The target, a DUF3117 domain-containing protein from a Pseudonocardiales bacterium, or one domain of it: MSTPDETFRATMRGQTPEGEPTTLIVTRQGLGHAGRAWLTFNGAIRTTVVLTEQEAEQLAGLLGGASRARRSR

The starting design, an 81-residue minibinder: SKAAQKVLKILLKMQSVADKVVKKGKGNPKKAKKAIKKAAKKLNKVIDKELGSKSERRILKRIAKQLMRQVVKYIKKLAKS

Backbone model:
Amino acid sequence: MSTPDETFRATMRGQTPEGEPTTLIVTRQGLGHAGRAWLTFNGAIRTTVVLTEQEAEQLAGLLGGASRARRSR
Amino acid sequence: SKAAQKVLKILLKMQSVADKVVKKGKGNPKKAKKAIKKAAKKLNKVIDKELGSKSERRILKRIAKQLMRQVVKYIKKLAKS
């Protein structure tokens, strides 16, 4: 595995106040590891917030509330 | 869902606010500091209005705080070079 260190990438799209398309990017480092997720704001500068394991879980829960888990086992 | 859309809207608002701070503070760290305080207050108000849960508000406020800190670091780095 000589790819970039990310194992997960999600892109969330929106618009600036000027109406230009913009993105928020969530990435995760490593396989099966808790602890490191990155929330990237791609605006006038690229700014990255590192999330703890707990914060990543809480944020995923907040955002995942819109996406119903369809798997029930 | 409505809750997830609110969270996404707040995150995109954070991006918009950060862009404005960068623009105002470019070449002027004192203006950046003033803009940061104003932006953080605005974001906290939006978070408190849109999210009903204390835990939801806490994590979004922490994200906003970290975003503003990184914007300050960027502006200071530019001023040093």

The site combines target strands bearing L24, L39, F41 and T47, a helix running through E55, Q58 and L63, and loops around P17 and A44. The binder meets it with helices 1 and 3. All structures and binding effects here come from assessing modelled interfaces, not from measurement. Each variant is made from the best design so far, the template, and compared with it; all swaps are in the binder.

## L11I and E56A

The L11I/E56A variant shows poorer predicted binding. In the template, L11 rests on target L24 and F41, and E56 on target L62. The variant has no reliable placement, so its contacts cannot show which swap matters.

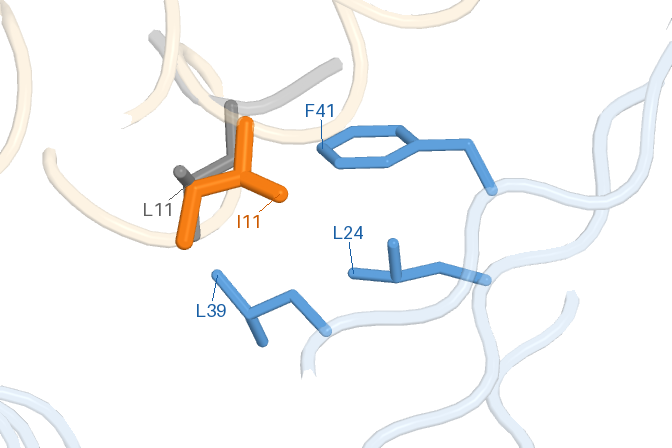
L11I, with the old side chain gray, the new one orange, and target L24, L39 and F41 blue. Throughout, dashed lines are the polar contacts of just the one model drawn; the text follows the consensus of the predictions, so the two can differ.

## L11F and I63F

The model suggests that L11F with I63F leaves affinity far lower than before. Both original residues touch target F41, and I63 also meets target L39 and L51. Two added rings may overcrowd this patch, though no dependable structure shows it.

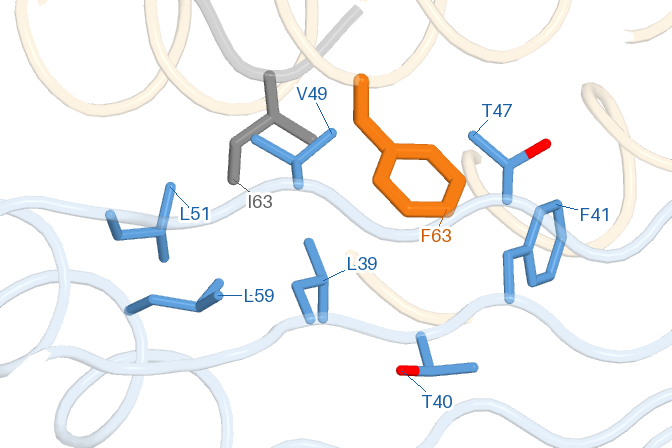
I63F beside target L39, F41, V49 and L51.

## L8V and L11T

For predicted binding, L8V with L11T is detrimental. The leucines cover target M12 and the L24/F41 patch, respectively. The new contacts are uncertain, but shorter side chains, one of them polar, plausibly bury less of this nonpolar surface.

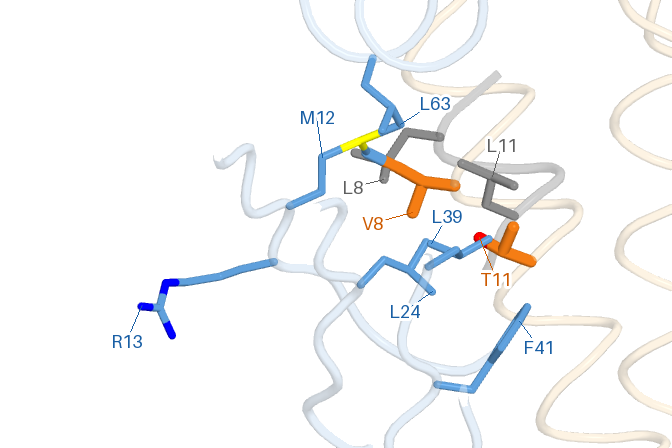
L8V and L11T near target M12, L24 and F41.

## D19S and I63R

With D19S and I63R, the binder is expected to hold the target much less firmly. D19 hydrogen-bonds to the backbone of target A44, while I63 lies among hydrophobic residues. Burying arginine's charge is a likely cost, but no convincing complex emerges and neither swap is tested alone.

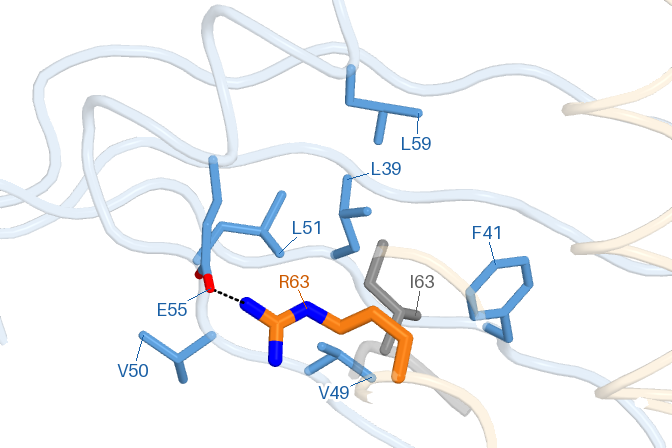
I63R among target L39, F41, L51 and E55.

## I59L and L67H

Predicted affinity with I59L and L67H improves over the template. The new leucine keeps isoleucine's contacts with target E55, Q58 and L59. Histidine retains packing against target F41 and T47 and adds a hydrogen bond to the threonine, while binder S55 gains one to target Q58. These bonds may outweigh packing lost at target M12 and G43. Both swaps enter the template, their separate contributions unknown.

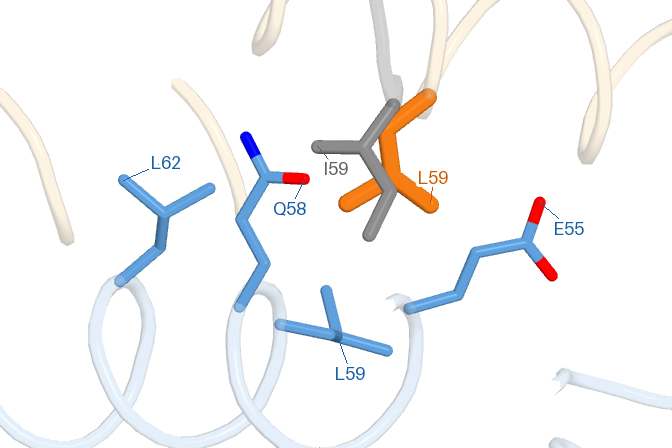
I59L facing target E55, Q58, L59 and L62.

## V22M and V71L

The V22M/V71L variant shows essentially unchanged predicted binding. Both valines touch target I45; methionine extends to target A44 and leucine to target T47. Contacts lapse elsewhere, perhaps offsetting the extra reach, and the template stands.

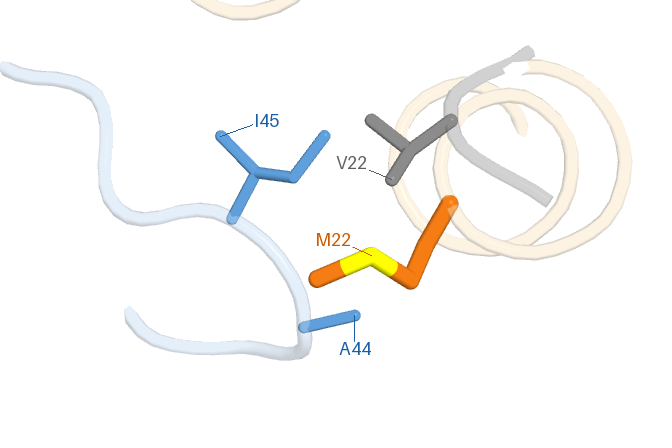
V22M beside target A44 and I45.

## L8K and L12V

The model suggests that L8K with L12V leaves affinity about where it was. L8 only grazes the target, whereas lysine hydrogen-bonds to the backbone of target R13. Valine reduces L12's packing on target L24 to a glancing touch. Neither swap is kept.

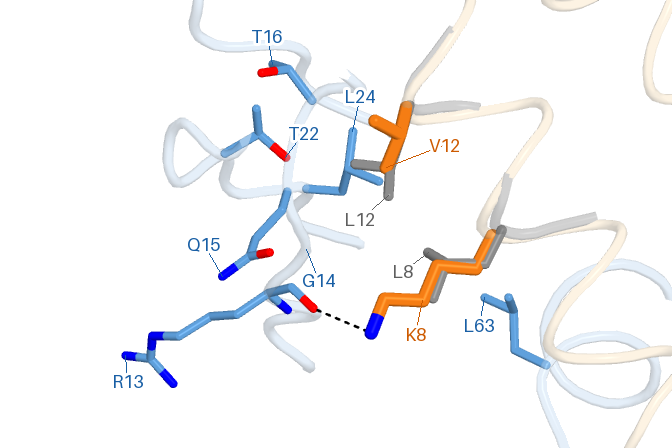
L8K and L12V near target R13, G14, T22 and L24.

## Q70E and V71I

For predicted binding, Q70E with V71I is roughly neutral. Glutamate stays against target T47 but loses glutamine's hydrogen bond to the target T48 backbone, consistent with its lack of a side-chain donor. Isoleucine meets target I45 as valine does.

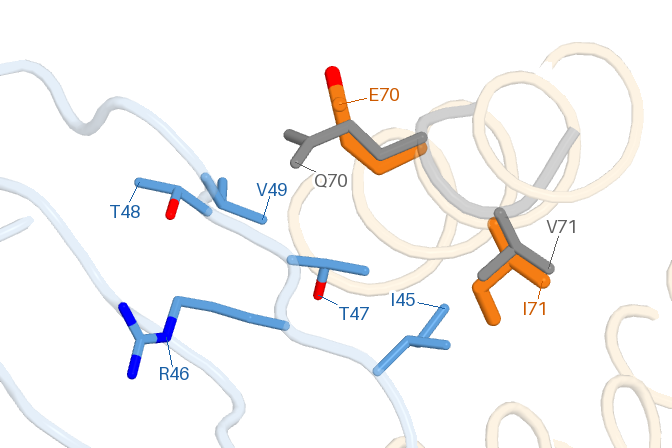
Q70E and V71I along target I45, T47 and T48.

## A4G and Q70E

With A4G and Q70E, the modelled binder holds the target about as firmly. Losing alanine's methyl group loosens contact with target L63, and the bond to target T48 again disappears. Neither interaction seems essential.

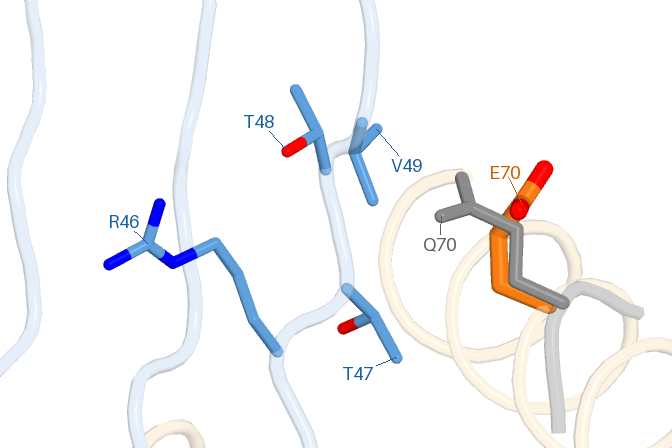
Q70E beside target R46, T47, T48 and V49.

## L11W and L59N

Predicted affinity with L11W and L59N declines from the template. L11 fits against target L24, F41 and L63, and binder L59 against the target helix. Tryptophan may be too bulky or asparagine too polar; the variant cannot be positioned well enough to tell.

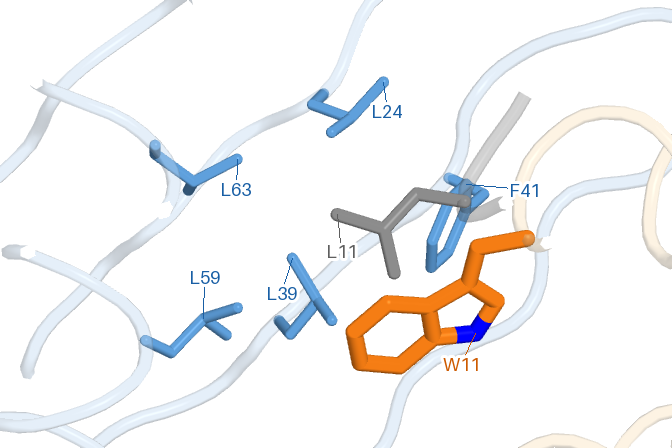
L11W among target L24, L39, F41 and L63.

## K13M and E56Y

The K13M/E56Y variant shows much the same predicted binding. Binder position 13 makes no consistent contact with either side chain. Tyrosine lies on target L62 as glutamate does, with no evident advantage from the ring.

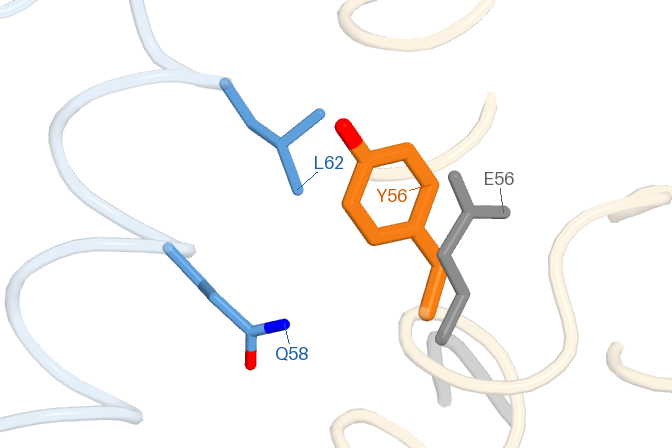
E56Y next to target Q58 and L62.

## L59N and Y74V

The model suggests that L59N with Y74V leaves affinity lower than before. Asparagine hydrogen-bonds to target Q58 but gives up packing on target Q58 and L59, while valine preserves tyrosine's contact with target I45. Both variants containing L59N fall behind, which suggests a need for nonpolar packing here, although neither isolates the swap.

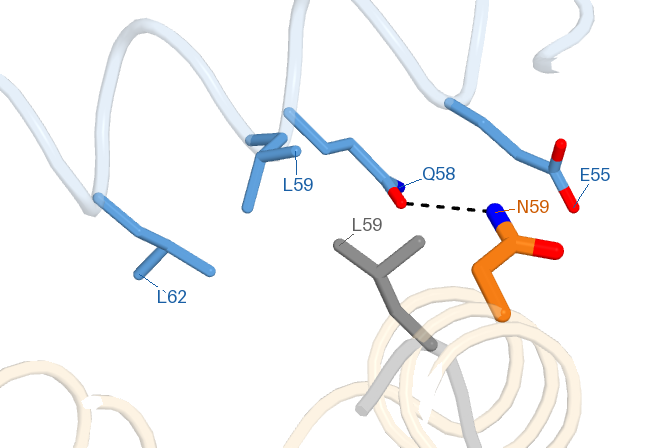
L59N opposite target E55, Q58, L59 and L62.

## A4G and Q15E

For computed binding, A4G with Q15E is about neutral. Glycine again only brushes target L63. Glutamate, similar in shape to glutamine, keeps the hydrogen bond to target T22 and the surrounding packing, while its backbone partner shifts from target N42 to G43.

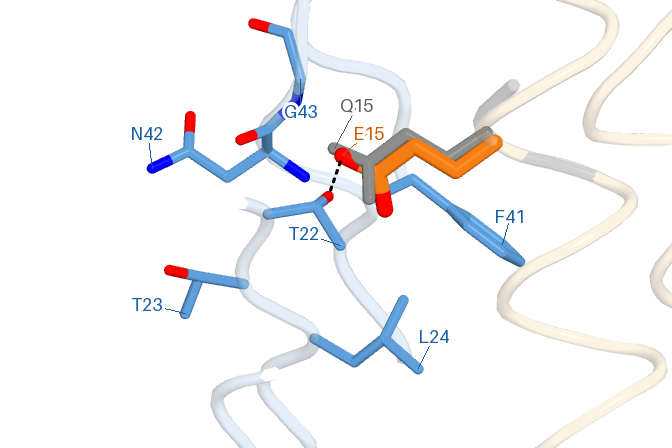
Q15E near target T22, F41, N42 and G43.

## S55D and R62K

With S55D and R62K, the binder is predicted to hold on about as firmly. Position 55 still bonds to target Q58, now through its backbone, and lysine preserves the salt bridge to target E55. Arginine's bond to the target V50 backbone is lost, but binder Q66 supplies one, possibly compensating.

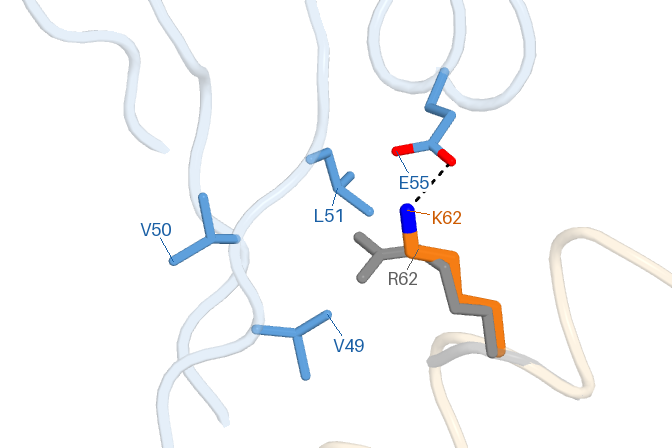
R62K beside target V50 and E55.

## A4R and M14L

Predicted affinity with A4R and M14L hardly departs from the template. Arginine extends alanine's contact with target L63 to L62 and hydrogen-bonds to the L63 backbone. Leucine takes methionine's place on target F41. Contacts lost at target E18 and T48 may cancel any gain.

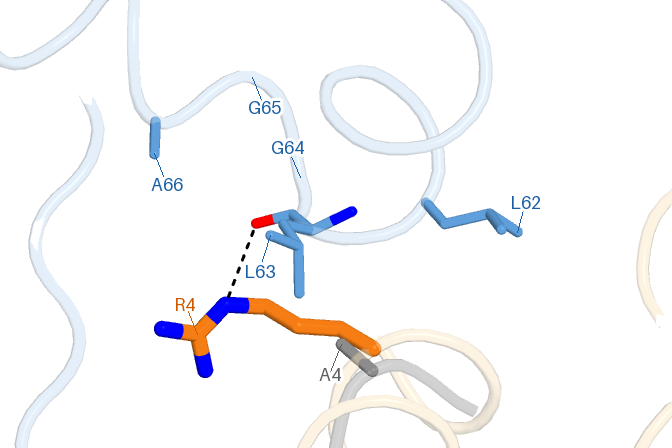
A4R against target L62, L63 and A66.

## H67Q and Q70E

The H67Q/Q70E variant shows about the same modelled binding. Glutamine at 67 loses histidine's packing on target T47 but keeps the hydrogen bond to it and the contact with target F41, so the ring appears dispensable. E70 once more lets go of target T48.

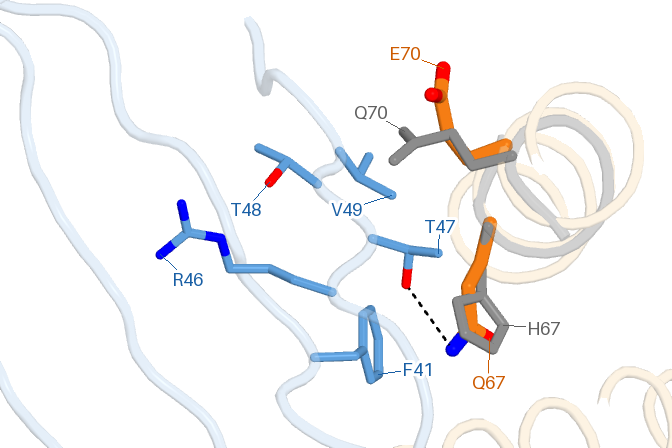
H67Q and Q70E near target F41, T47 and T48.

## I63Y and Y74F

The model suggests that I63Y with Y74F leaves affinity far lower. I63 nestles among target L39, F41, V49 and L51, and Y74 touches target I45; the replacements have no trustworthy geometry. Every variant that alters I63 suffers a large drop, pointing to poor tolerance of bulk there, though each carries a second swap.

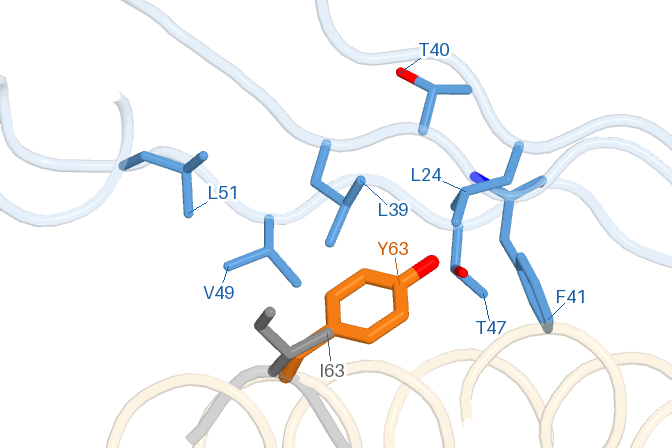
I63Y among target L39, F41, V49 and L51.

## K20E and V22A

For predicted binding, K20E with V22A is close to neutral. A salt bridge to target E18 becomes a pairing of like charges, while alanine still reaches target I45. Binder D19 also ceases to sit close to the like charge of target E20, which may offset the new repulsion.

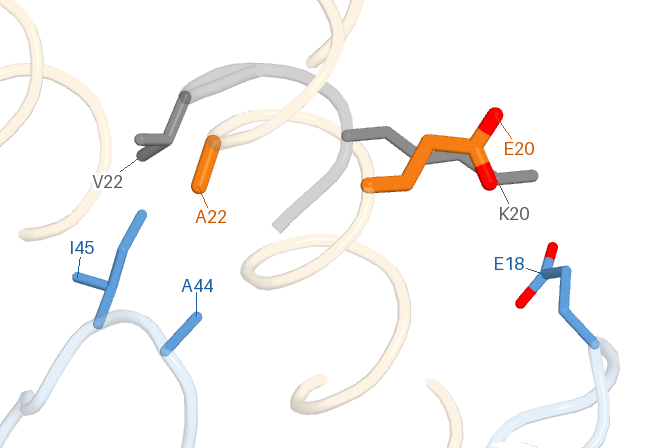
K20E and V22A near target E18, A44 and I45.

## D19I and G27K

With D19I and G27K, the binder is predicted to hold the target much more firmly. Aspartate bonds to the target A44 backbone but places negative charge near target E20. Isoleucine gives up that bond and packs against both residues, while binder Q15 moves its backbone bond from target N42 to I45. Replacing repulsion with packing probably explains the gain. Position 27 makes no lasting contact before or after, though lysine could help by stabilizing the helix. Both swaps are kept.

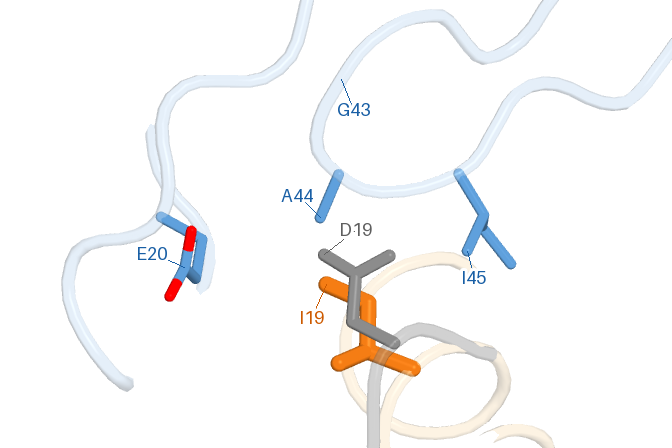
D19I beside target E20, G43, A44 and I45.

## What the target asks of a binder

The best design carries D19I, G27K, I59L and L67H. Its interface is modelled with confidence, and its predicted binding is far better than the starting design's.

Its sequence: SKAAQKVLKILLKMQSVAIKVVKKGKKNPKKAKKAIKKAAKKLNKVIDKELGSKSERRLLKRIAKQHMRQVVKYIKKLAKS

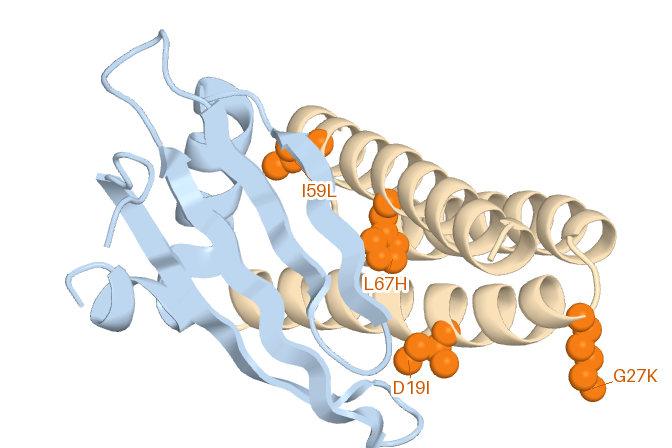
The final complex, with the target pale blue, the binder pale orange and side chains changed from the start as orange spheres.

The predictions favor medium-sized aliphatic side chains at the center of the interface: binder L11 and I63 around target F41, and binder L59 on the target helix. Since all swaps come in pairs, these preferences are inferences. They argue against aromatic rings or arginine at 63, asparagine at 59, and aromatic or beta-branched residues at 11.

Around this core, the predictions favor a nonpolar residue at binder position 19, near target E20, and a hydrogen-bonding histidine or glutamine at 67, facing target T47. Either arginine or lysine at binder position 62 can pair with target E55, and either glutamine or glutamate serves at 15. Binder positions 4, 22, 70 and 71 tolerate the swaps tried, with no clear predicted gain from extra contacts.